Scientist: The target is a DUF3606 domain-containing protein, with this sequence: MNWQSITRNWGLTAERLPQRFPHLDSDELRARPRSREELTAEIARRHDLTLQEAERELDDWAFALGAAQKLDRLAG

The starting nanobody is: QVQLVESGGGLVQAGGSLRLSCAASRRIFRRSIIAWFRQAPGKEREFVAKIDWKDGSTTYGDSVKGRFTISRDNAEYLVYLQMDSLKPEDTAVYYCAARHRALPYPLNEGYRYWGQGTQVTVSS

Colleague: The structures and binding effects here all come from computation, so they are plausible estimates rather than measurements.

Scientist: Numbering straight along each chain, what happens with the binder's arginine 27 to asparagine and arginine 31 to histidine?

Colleague: That variant is predicted to bind worse. Both CDR1 arginines start in salt bridges with the target's Glu53, and Arg31 also hydrogen-bonds to the target's Asp48 backbone. The variant has no reliable placement. Lost positive charge is a plausible cause, but the two mutations can't be judged separately.

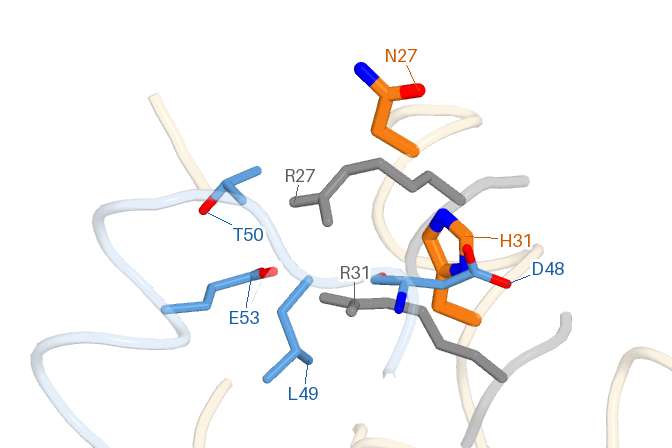
Binder mutations Arg27 to asparagine and Arg31 to histidine near target Asp48 and Glu53, with old side chains gray, new ones orange and target residues blue. Throughout, dashed lines are the polar contacts of just the one model drawn; the discussion ignores those that don't recur across predictions.

Scientist: What about arginine 31 to lysine, with leucine 103 to glycine?

Colleague: The pair is predicted to diminish binding, and its pose is uncertain. Lysine keeps the charge but has less reach and fewer hydrogen-bonding groups. Glycine removes a CDR3 side chain that rests against the target's His47 and Glu57. Either could matter.

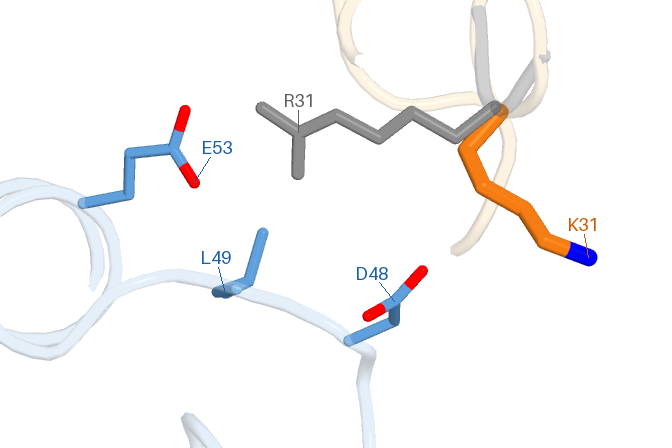
Binder Arg31 to lysine, overlaid on the earlier pose, near target Asp48, Leu49 and Glu53.

Scientist: And arginine 112 to histidine?

Colleague: It is predicted to bind worse. In CDR3, Arg112 forms salt bridges with the target's Glu57 and Asp60, and has packing and a backbone hydrogen bond with its Arg56, despite the like charges of target Arg20 and Arg56 nearby. The variant finds no dependable pose, perhaps because short, mostly neutral histidine can't replace those bridges.

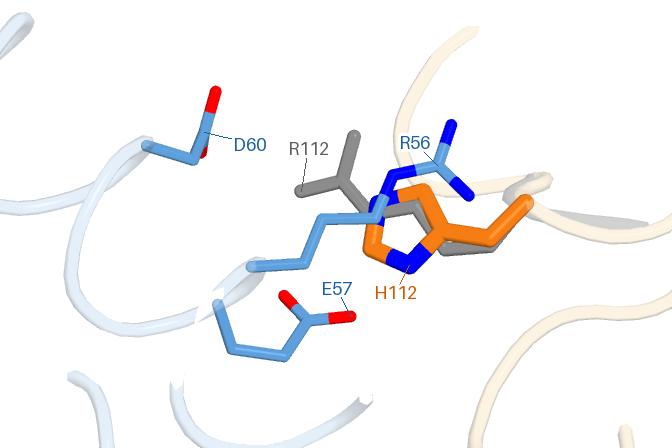
Binder Arg112 to histidine, overlaid on the earlier pose, near target Arg56, Glu57 and Asp60.

Scientist: How do histidine 100 to proline and alanine 102 to leucine fare?

Colleague: Together they are predicted to boost binding greatly, and this variant becomes the incumbent. Pro100 lies against the target's Leu49, as histidine did. Ala102 only grazed the target's Pro22 and His23, whereas Leu102 settles against its His47. The binder's Pro104 trades packing on target Arg20 for a backbone hydrogen bond, and binder Arg31 gains packing on target Asp48. Proline may stiffen CDR3 while leucine buries more surface, but neither can take sole credit.

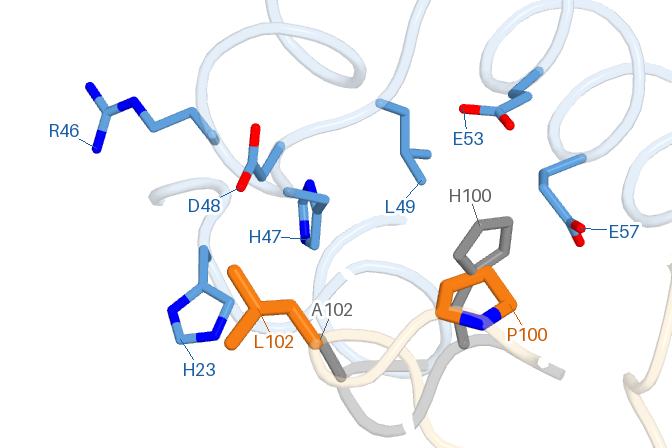
Binder Ala102 to leucine and His100 to proline, near target His23, His47 and Leu49.

Scientist: With those carried forward, what about arginine 30 to tyrosine and arginine 31 to tyrosine?

Colleague: That variant is predicted to bind much worse, with no clear docking position. In the incumbent, Arg30 only brushes the target's Asp48, while Arg31 leans on it and pairs with target Glu53. Two neutral rings probably suit this acidic patch poorly.

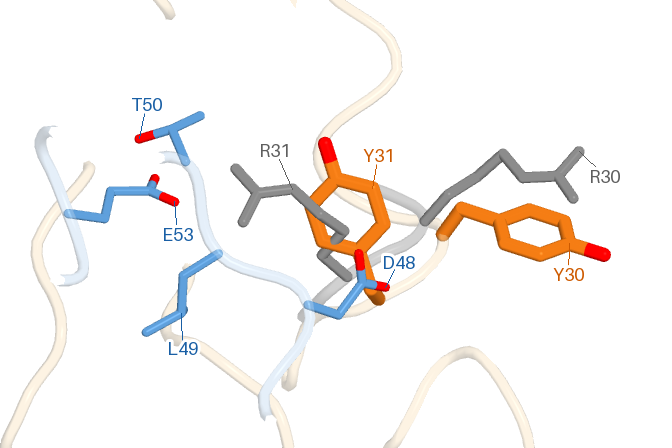
Binder Arg30 and Arg31 to tyrosine, overlaid on the earlier pose, near target Asp48 and Glu53.

Scientist: And arginine 31 to leucine alone?

Colleague: This is predicted to diminish binding sharply, again without a trustworthy pose. Leucine can pack but cannot form a salt bridge with the target's Glu53, which suggests position 31 needs more than nonpolar bulk.

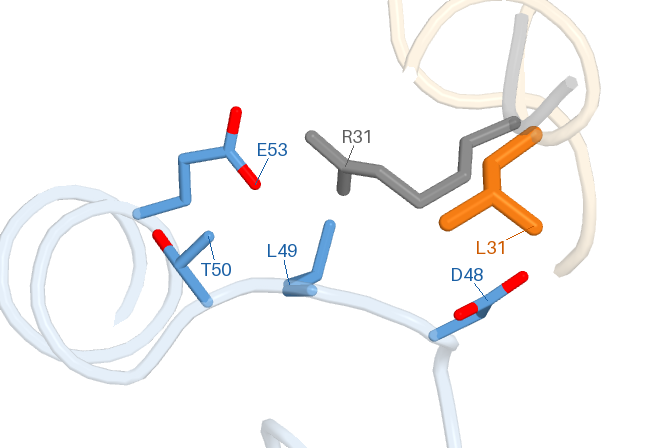
Binder Arg31 to leucine, overlaid on the earlier pose, near target Asp48 and Glu53.

Scientist: What does isoleucine 28 to leucine do?

Colleague: It is predicted to bind better and becomes the incumbent. Neither side chain at this CDR1 position touches the target consistently, so the contacts don't explain the gain.

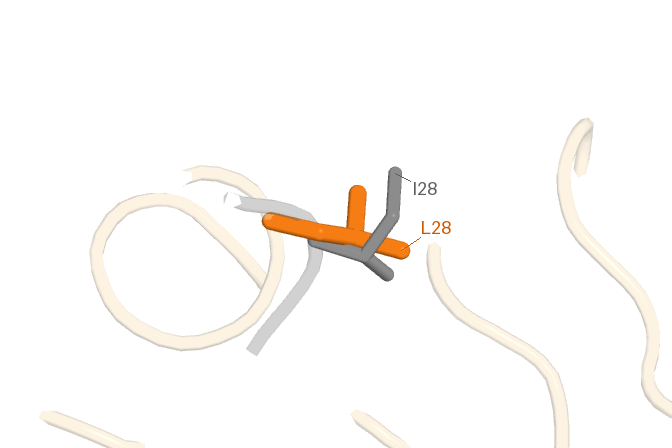
Binder Ile28 to leucine, with no target residue close enough to be drawn.

Scientist: What about proline 104 to isoleucine?

Colleague: That mutation is predicted to boost binding, so it joins the incumbent. Ile104 keeps the packing on the target's Pro22 and the hydrogen bond to its Arg20, and adds a backbone-to-backbone bond with Arg20. Proline has no amide hydrogen to donate, which may explain the difference. The binder's Leu103 and Tyr105 also gain packing on that arginine, and its Arg27 regains a salt bridge with target Glu53, though binder Arg31 and Tyr113 lose some packing.

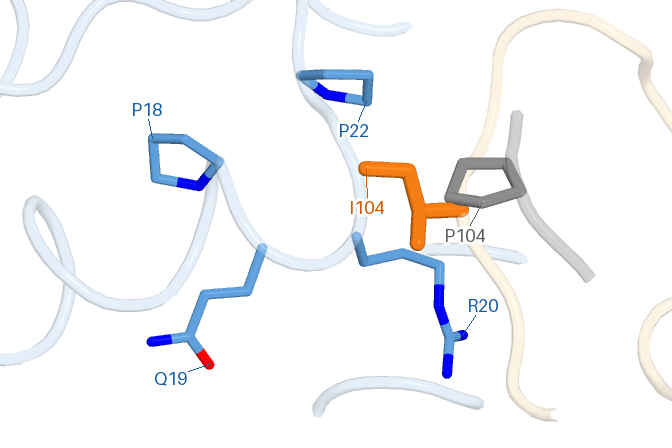
Binder Pro104 to isoleucine, near target Gln19, Arg20 and Pro22.

Scientist: And isoleucine 104 to glycine, with arginine 112 to lysine?

Colleague: The combination is predicted to bind far worse and has no settled pose. Glycine gives up the side chain against the target's Pro22 and may loosen the loop. Lysine stays positive but may struggle to span the target's Glu57 and Asp60. Their contributions can't be separated.

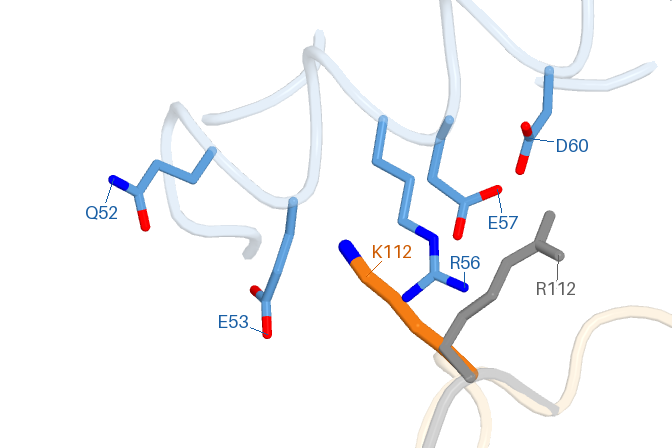
Binder Arg112 to lysine, overlaid on the earlier pose, near target Arg56, Glu57 and Asp60.

Scientist: How does arginine 27 to lysine compare?

Colleague: It is predicted to bind about equally well, and the incumbent stays. Lys27 makes no lasting target contact, so the salt bridge to the target's Glu53 goes, while binder Arg31 regains packing on target Asp48. That bridge from position 27 looks dispensable.

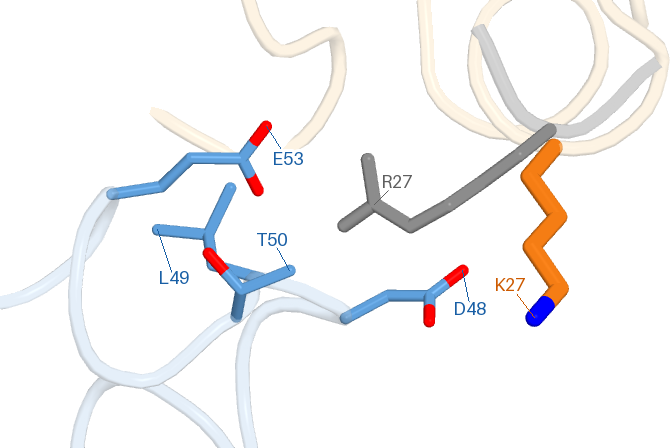
Binder Arg27 to lysine, near target Asp48, Thr50 and Glu53.

Scientist: What about arginine 31 to tyrosine on its own?

Colleague: Tyrosine is predicted to diminish binding severely, leaving the placement unresolved. Even with the binder's Arg30 intact, a neutral ring apparently can't substitute for Arg31's salt bridge to the target's Glu53.

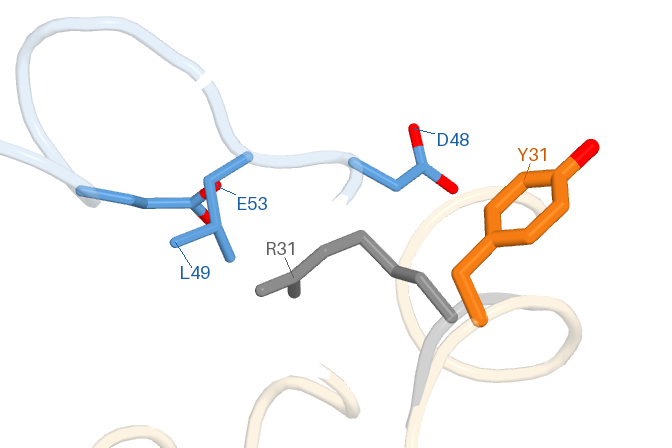
Binder Arg31 to tyrosine, overlaid on the earlier pose, near target Asp48, Leu49 and Glu53.

Scientist: And isoleucine 104 to tryptophan?

Colleague: This variant is predicted to bind much worse. Position 104 loses both hydrogen bonds to the target's Arg20 and its packing on target Pro22, and the tryptophan lies against target Ala64 instead. The large ring probably doesn't fit the original spot, and renewed packing of binder Arg31 on target Asp48 doesn't compensate.

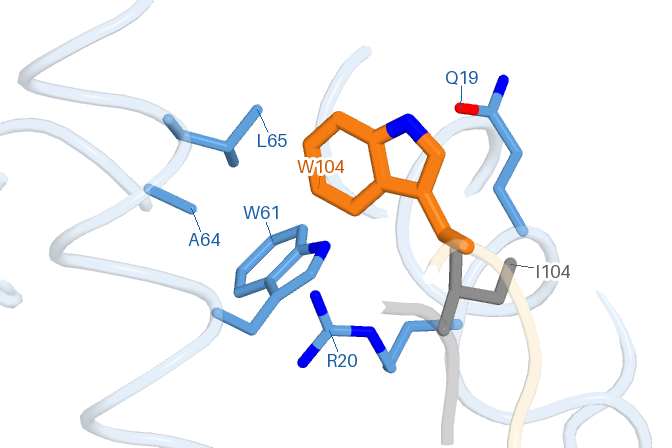
Binder Ile104 to tryptophan, with the old binder overlaid on the new pose, near target Arg20, Trp61 and Ala64.

Scientist: What does arginine 112 to histidine do in this incumbent?

Colleague: Here too it is predicted to diminish binding. This time there is a pose to read: His112 rests on the target's Arg56 and hydrogen-bonds to its Arg56 and Glu57. The salt bridges to target Glu57 and Asp60 are gone, and hydrogen bonds seem only a partial replacement.

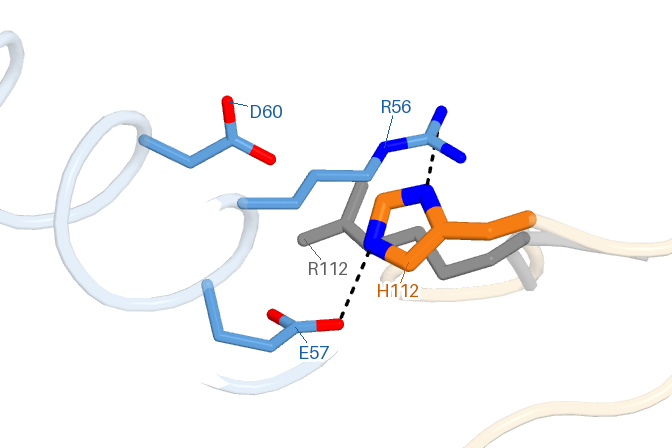
Binder Arg112 to histidine, near target Arg56, Glu57 and Asp60.

Scientist: And arginine 112 to glutamate?

Colleague: The variant is predicted to bind far worse, with no convincing pose. A negative charge might suit the target's Arg20 and Arg56, but it would also face the target's Glu57 and Asp60. Those acids appear to set the preference here.

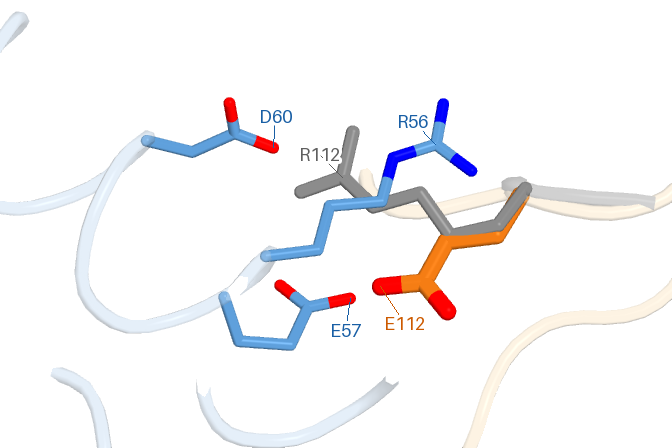
Binder Arg112 to glutamate, overlaid on the earlier pose, near target Arg56, Glu57 and Asp60.

Scientist: What about leucine 103 to methionine, with arginine 112 to asparagine?

Colleague: These are predicted to diminish binding heavily, and the docking is uncertain. Leu103 nestles among the target's Arg20, Phe21, His47, Leu49 and Glu57, where flexible methionine may fit differently. Asparagine can't form Arg112's salt bridges, which might account for the drop by itself, so methionine's effect is unknown.

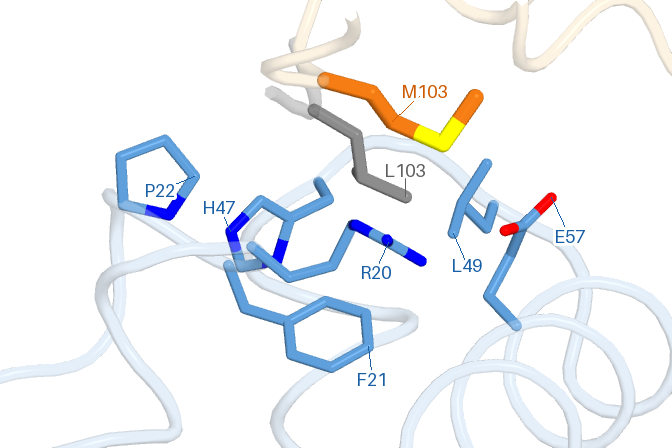
Binder Leu103 to methionine, overlaid on the earlier pose, near target Phe21, His47 and Leu49.

Scientist: And tyrosine 105 to asparagine?

Colleague: It is predicted to bind much worse and has no reliable placement. Tyr105 lies against the target's Arg20 and Glu57 and hydrogen-bonds to the latter. Asparagine is polar too, but probably lacks the reach and flat surface to do both jobs.

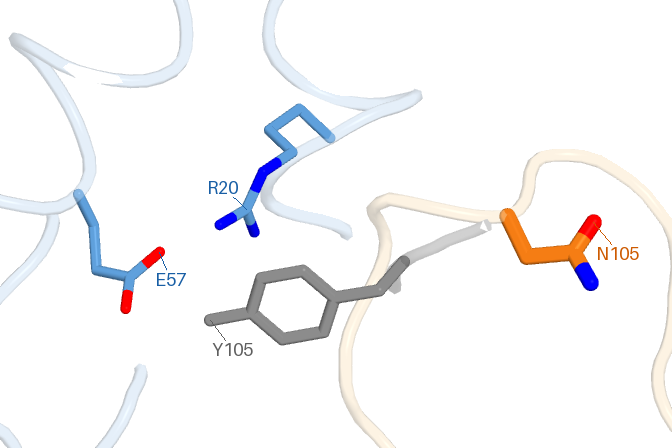
Binder Tyr105 to asparagine, overlaid on the earlier pose, near target Arg20 and Glu57.

Scientist: Which design comes out best overall?

Colleague: The one carrying isoleucine 28 to leucine, histidine 100 to proline, alanine 102 to leucine and proline 104 to isoleucine. It is predicted to bind far better than the start, with moderate confidence in its interface. Its sequence is: QVQLVESGGGLVQAGGSLRLSCAASRRLFRRSIIAWFRQAPGKEREFVAKIDWKDGSTTYGDSVKGRFTISRDNAEYLVYLQMDSLKPEDTAVYYCAARPRLLIYPLNEGYRYWGQGTQVTVSS

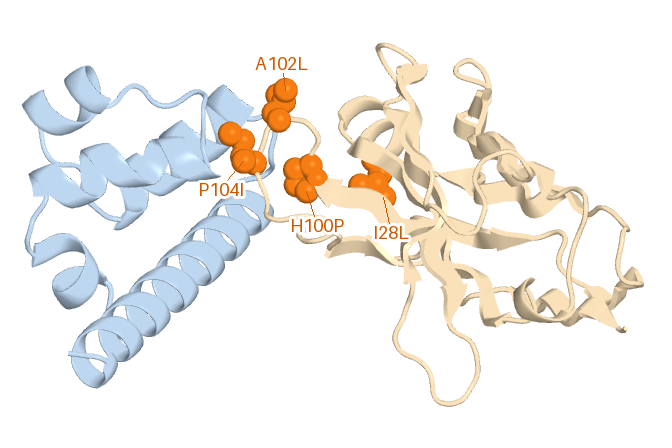
The final complex, with the target pale blue, the binder pale orange and side chains that differ from the start as orange spheres.

Scientist: So what does this target want from a binder?

Colleague: The predictions favor arginines at binder positions 31 and 112, the first facing target Glu53 and the second spanning target Glu57 and Asp60. They also favor a largely nonpolar CDR3 stretch: Pro100 on target Leu49, Leu102 on target His47, and Leu103 beside target Phe21. Binder position 104 suits a medium-sized nonpolar residue that covers target Pro22 and bonds through its backbone to target Arg20. The binder's Tyr105 supplies a ring and a hydrogen bond at target Glu57, and its Tyr113 hydrogen-bonds to target Glu53, though no variant tests that residue.

Away from those contacts, leucine is favored at binder position 28, and position 27 tolerates lysine. The predictions argue against neutral residues at 31 or 112, an acid at 112, tryptophan at 104 and a small polar side chain at 105.